Tuning a nanobody against a pyridoxamine 5'-phosphate oxidase family protein

An aspartate at the end of a strand, just ahead of three consecutive glycines, is the most distinctive residue of this site. The target is a pyridoxamine 5'-phosphate oxidase family protein from Burkholderiales, and the binder is a nanobody. All structures and outcomes here come from computation, and none is measured in the lab.

Target sequence: MSQPHEPMALPPPALNALQRCCPVLVLSVDADGYARSTYSWAVAVGKDVLRFGVDGGGATDANLTREGRVSIQLIGEGGMNLLLRGPVCRLPSNPLALGEIDMRAWQMRLAGQQDQAWLGVRTSALRYHATESAAETALRELEARIGLELLVPGCLLA

Starting nanobody: DVQLVESGGGLVQAGGSLRVSCAASGRTFRIKAMGWFRQAPGKEREFVAAIKWKRDKTYYADSVKGRFTISRDSAKNTVYLQMNSLKPEDTAVYYCAAGGLFWFLPASIAPLYNYWGQGTQVTVSS

Structure prediction before any mutation:
């Protein structure tokens, strides 16, 4: 068989970016067959696993539960545009310590990736910036908190 | 472009109940959440409760959980805060806020709200 025998690994620039909380698009398929995209954040846990959040009880949560797989688009500074995909499992349903939002954590094992940047390009990072400085500060602090919470080992589902 | 008008404040005895409301008018189609913040004299403004339109998800500060209930009437673009078992420390000006808070934005962070009311006074006597 010509399939890889070793786990697929994130490229070093993506792994480095994902060691911090990194904005991503979580891509799934609705029950009626339309593609769904939702903005979220991800972190790397090792070279071939991503953890990310979705809206608890929302459509993406349902899609991942039904299909057991996800695609993730990572667009970062400096020419990073990477499509990642693989099987996914839901981590324990304990709320993240973000009590003001109902974010559920999922974990994807990397099974495929496609570099969608070509030589000679630069990319801007996929990231919201607030126009008010107090809101921008709050958003940056939120991202740091999400990143830390996604790295916390989950407990068994209740 | 969006106006928020609070009503229903007043003086109430400790242990009593009070209901405040906030009506939104104007270009409200971008509003995805409404909530309540309060500010007592000499203190920082603090989060009380919020409701997001998506699935009518509600959020409460720990200090009011089990005593306060937020709800909305989408036909009237109005949110209500039912305040039960009131304590003297609930005395504050209560401000209504509205904004386009997506699912990933916490409901408790005041700078993320785009529109604010003038406030209504709630006074709880001992």

Numbering runs sequentially along each chain and follows no antibody scheme. Initially, the binder's CDR2 faces the target's D55 and D102, while CDR3 covers strand residues, an acidic loop and a helix. Each step changes the binder and is compared with the working design, the best so far.

Step 1 is K54D, replacing a CDR2 lysine that forms a salt bridge with target D55. Predicted binding is stronger, and this becomes the working design. The new aspartate sits near a like charge, but binder K57 now reaches target D55 and the G56 backbone, and binder R55 bonds to the target's G57 backbone. Removing one of several crowded positive charges may let the others settle better.

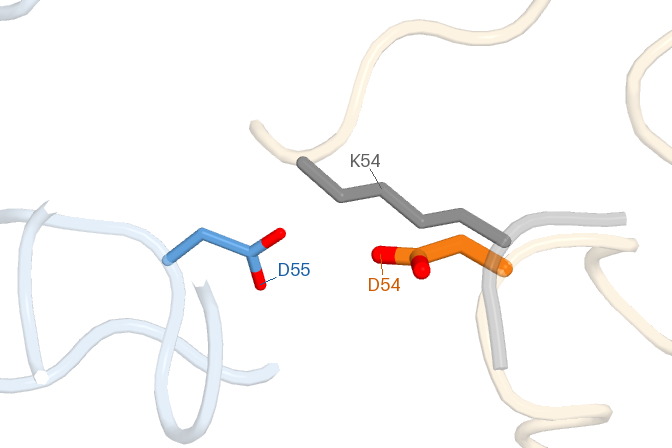
K54D beside target D55, with the old side chain gray, the new one orange and target residues blue. Here and below, any dashes link polar atoms that lie close in one sampled model; a bond that most other predictions lack is treated as absent in the text.

Step 2 is K57Y + L105M. The lysine pairs with target D55 and D102 and bonds to the G56 backbone, while the CDR3 leucine only grazes target E100, I101, L139 and L142. Together they give weaker predicted binding. Both new residues make only faint contact, and binder L112 leaves target A135. The lost salt bridges are a likely cause, though the methionine may contribute.

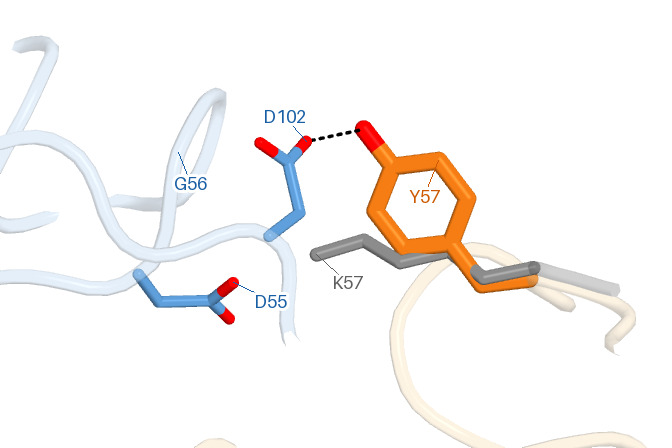
K57Y with target D55, G56 and D102.

Step 3, K57Q + L105F, replaces the same bridging lysine and lightly touching leucine. Predicted binding is much weaker. Neither replacement engages well, and the hydrogen bond from binder W103 to target T38 is among the other losses. Lost charge and added bulk could both matter.

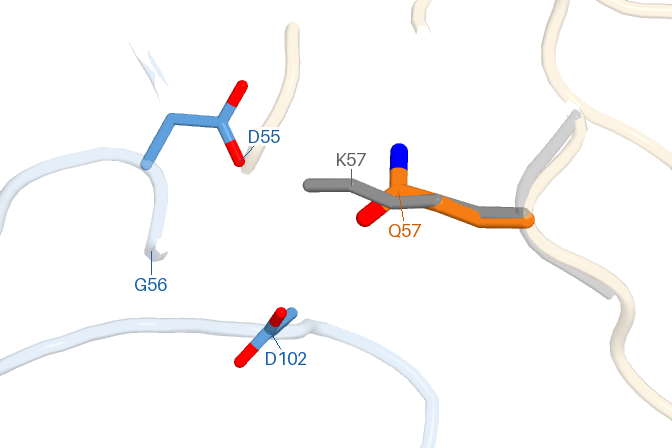
K57Q with target D55, G56 and D102.

Step 4 makes A107T in CDR3, where alanine brushes target E100. Predicted binding is about the same, so alanine stays. Threonine touches E100 just as lightly, suggesting that this side chain matters little, though binder P111 slips off target A135.

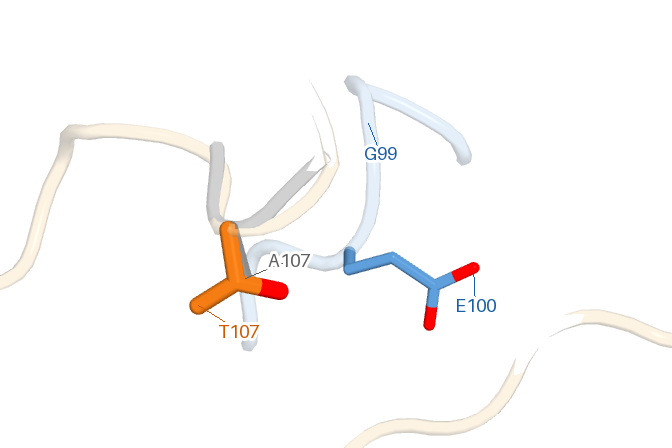
A107T near target G99 and E100.

In step 5, F102E replaces a CDR3 ring resting on target Y128. There is little change in predicted binding, and the substitution is not kept. Glutamate finds no lasting partner and binder K57 loses its links to target G56 and D102, while the backbone of binder A107 gains a bond to target E100. The ring appears dispensable.

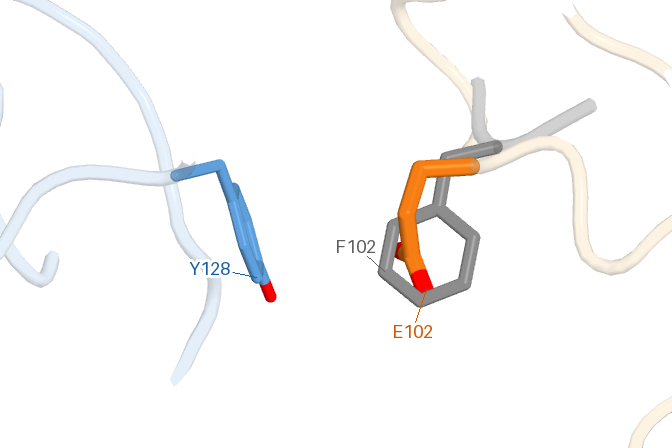
F102E beside target Y128.

Step 6 is F104Y, at a CDR3 phenylalanine lying against target Y39, W41 and Y128. Here predicted binding is weaker. Tyrosine keeps Y39 and W41 but loses Y128, so even one hydroxyl seems to disturb the fit in this aromatic cluster.

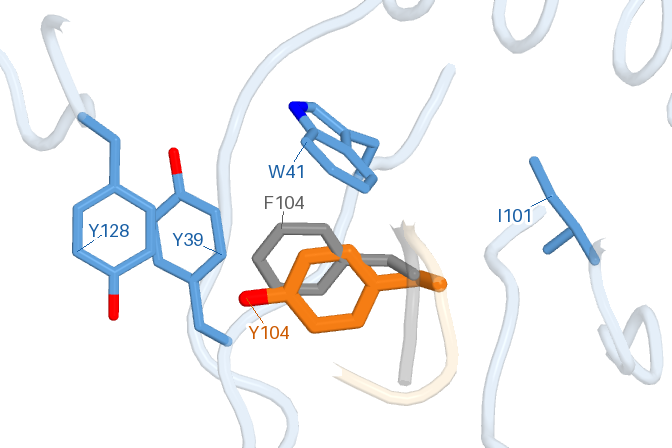
F104Y among target Y39, W41, I101 and Y128.

Step 7 tries W103R. This CDR3 tryptophan donates a hydrogen bond to target T38 and packs against S40, V54, D55 and M103. Predicted binding is far weaker. The variant has no reliable modelled placement, so its contacts are unknown. Presumably a flexible, charged chain cannot replace the broad indole.

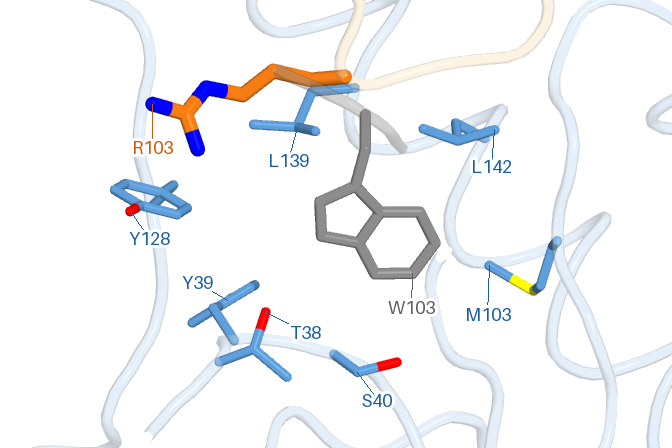
W103R laid onto the earlier design's pose, with target residues including T38, S40 and M103.

Step 8, K57R, returns to the lysine linking target D55, G56 and D102. Predicted binding comes out stronger, and arginine joins the working design. It shows only the salt bridge to D55, so the contacts do not explain the gain, although a guanidinium group generally pairs well with carboxylates.

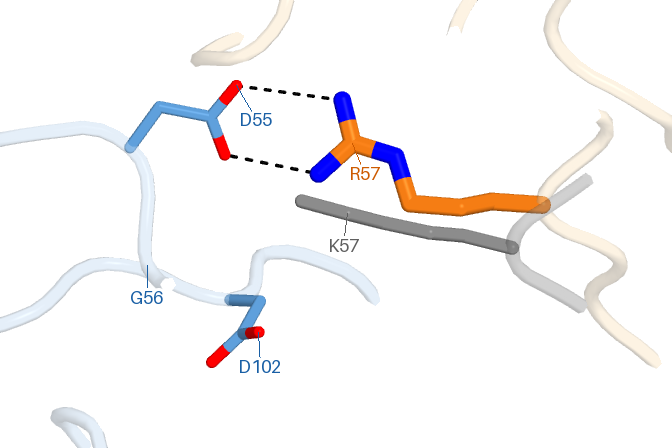
K57R with target D55, G56 and D102.

Step 9 is W53S, at a CDR2 tryptophan with no consistent target contact. Predicted binding hardly moves, and tryptophan is retained. Serine also makes no lasting contact, which probably explains the tolerance, though binder R57 picks up a salt bridge to target D102.

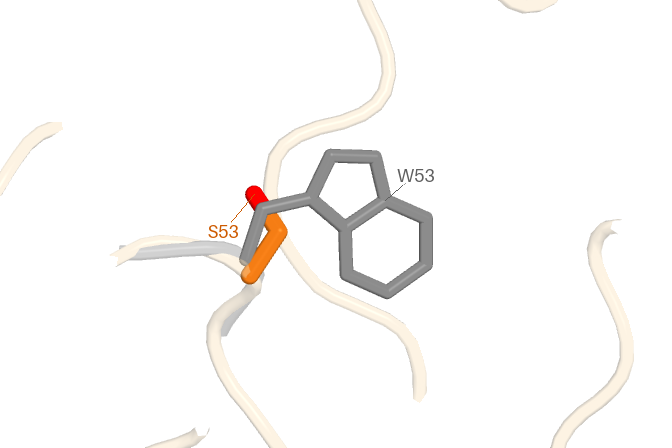
W53S, with no target residue close enough to draw.

Step 10 combines R55S + F104L. The CDR2 arginine pairs with target D55 and bonds to the G56 and G57 backbone, and the phenylalanine sits in the aromatic cluster. The result is much weaker predicted binding. Serine makes no stable contact, leucine trades target Y39 and Y128 for I101, M103 and I146, and binder W103 loses its bond to target T38. Either substitution could be responsible.

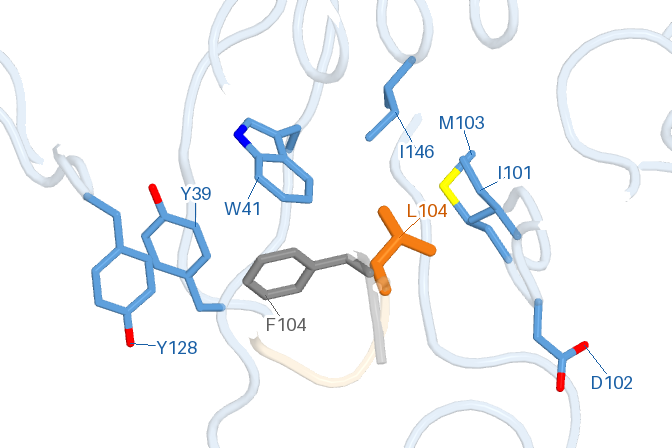
F104L with target residues including Y39, W41, Y128 and I146.

Step 11, R55D + P111V, replaces that same arginine and a CDR3 proline packed on target A134 and A135. Predicted binding is far weaker, and the complex cannot be modelled with confidence. Repulsion from target D55 is plausible, but so is a loop loosened by losing proline.

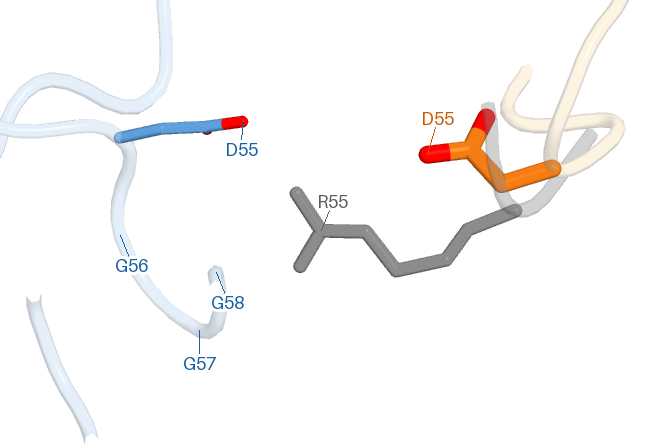
R55D laid onto the earlier design's pose, with target D55, G56, G57 and G58.

Step 12 is R30S + L112F. The CDR1 arginine has no regular partner on the target, and the CDR3 leucine rests on target A135. With both, predicted binding is stronger, and the pair is carried forward. Serine stays out of contact, while phenylalanine lies along the target helix at A138, L139 and L142. Binder R57 and Y59 also engage target D102. Broader hydrophobic packing is the likely reason, although neither substitution is tested alone.

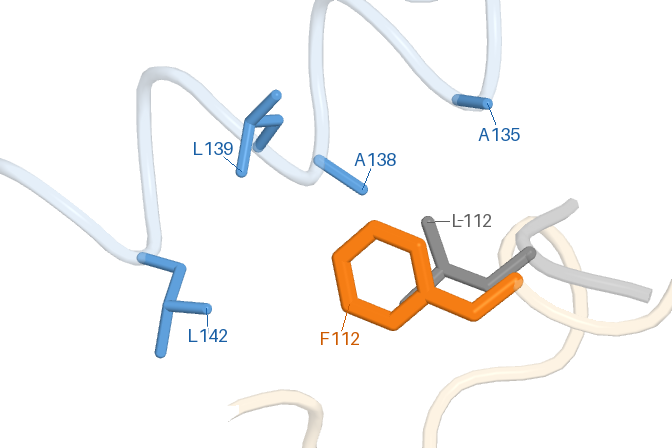
L112F against target A135, A138, L139 and L142.

Step 13 pairs R55H + L105F, replacing the arginine at the target's D55 and glycine loop and the leucine that skims target E100, I101, L139 and L142. Predicted binding turns out much weaker. Histidine merely packs on target G58, the phenylalanine gains nothing, and bonds from the binder to target T38 and E100 disappear. Lost charge and a disturbed CDR3 may share the blame.

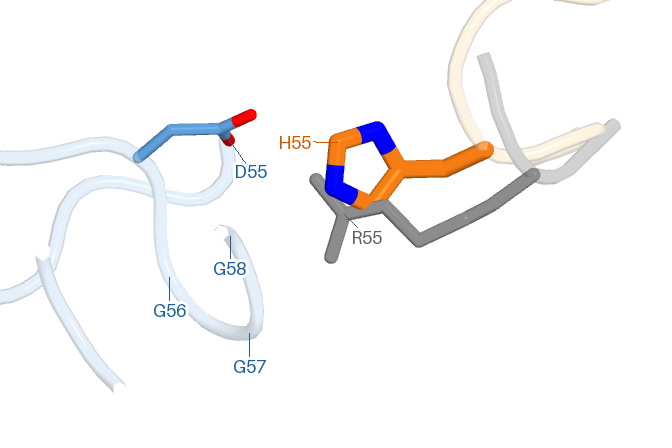
R55H with target D55, G56, G57 and G58.

Step 14 makes R55N alone, at the arginine holding target D55, G56 and G57. This gives weaker predicted binding. Asparagine scarcely reaches D55, and although binder R57 takes over the G56 bond, arginine's length and charge seem to be missed.

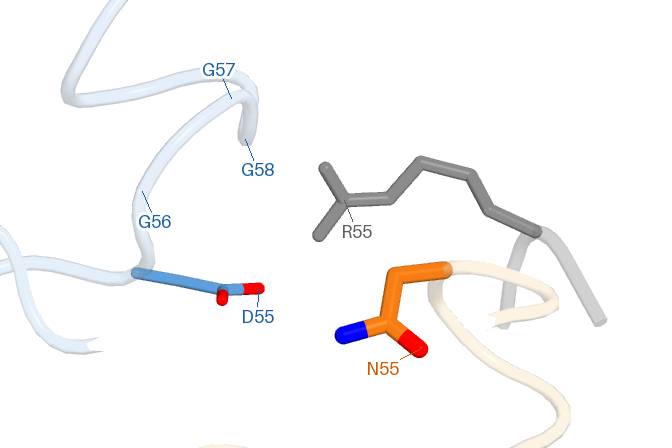
R55N with target D55, G56, G57 and G58.

Step 15 is F104I, again at the ring against target Y39, W41 and Y128. Predicted binding is weaker with isoleucine. It packs on target W41, M103 and I146, and binder W103 loses its bond to target T38. Tyrosine, leucine and isoleucine all give up Y128, suggesting that phenylalanine's exact shape matters.

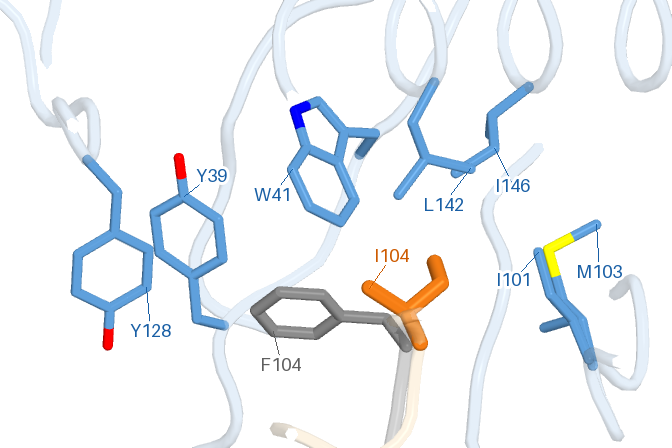
F104I with target residues including Y39, W41, Y128 and I146.

Step 16, L105R, replaces the leucine loosely touching target E100, I101, L139 and L142. Predicted binding is far weaker. The new residue bonds to the target backbone at G99 and E100, but the nanobody shifts, and binder R55 and R57 lose their salt bridges to target D55 and D102, respectively. Accommodating a long, charged chain here apparently costs more than the new contacts return.

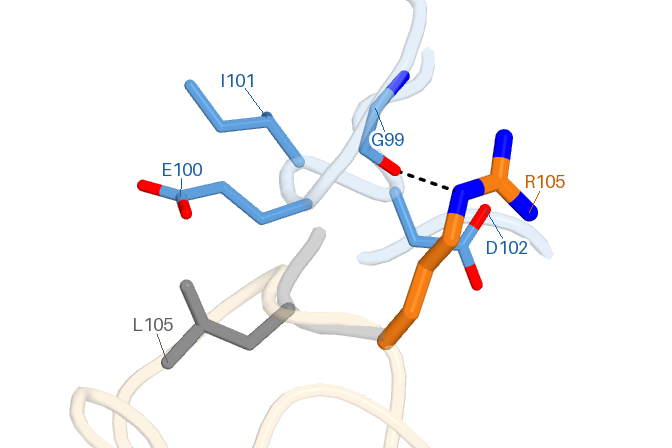
L105R with the old binder laid onto the new pose, near target G99, E100, I101 and D102.

The best design overall comes from step 12 and carries R30S + K54D + K57R + L112F. Its predicted binding is far stronger than the starting nanobody's, and its interface is modelled with confidence.

Final nanobody: DVQLVESGGGLVQAGGSLRVSCAASGRTFSIKAMGWFRQAPGKEREFVAAIKWDRDRTYYADSVKGRFTISRDSAKNTVYLQMNSLKPEDTAVYYCAAGGLFWFLPASIAPFYNYWGQGTQVTVSS

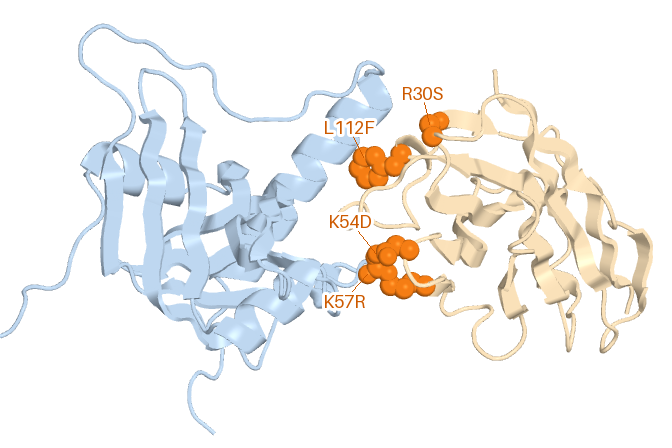
The final complex, with the target pale blue, the binder pale orange and side chains that differ from the start as orange spheres.

Against this target, the predictions favor arginines at binder positions 55 and 57, serving the target's D55, glycine loop and D102, with aspartate rather than lysine at binder 54. In CDR3 they favor W103, bonded to target T38, and F104 against target Y39, W41 and Y128. Binder P106, P111 and F112 supply nonpolar cover for the target helix, though their separate contributions are untested. Binder positions 53, 102 and 107 tolerate the substitutions tried. The changes to avoid, by these predictions, are removing the positive charge at binder 55 or probably 57, replacing W103 or F104, and putting arginine or possibly a bulky ring in place of L105, however lightly that leucine touches the target.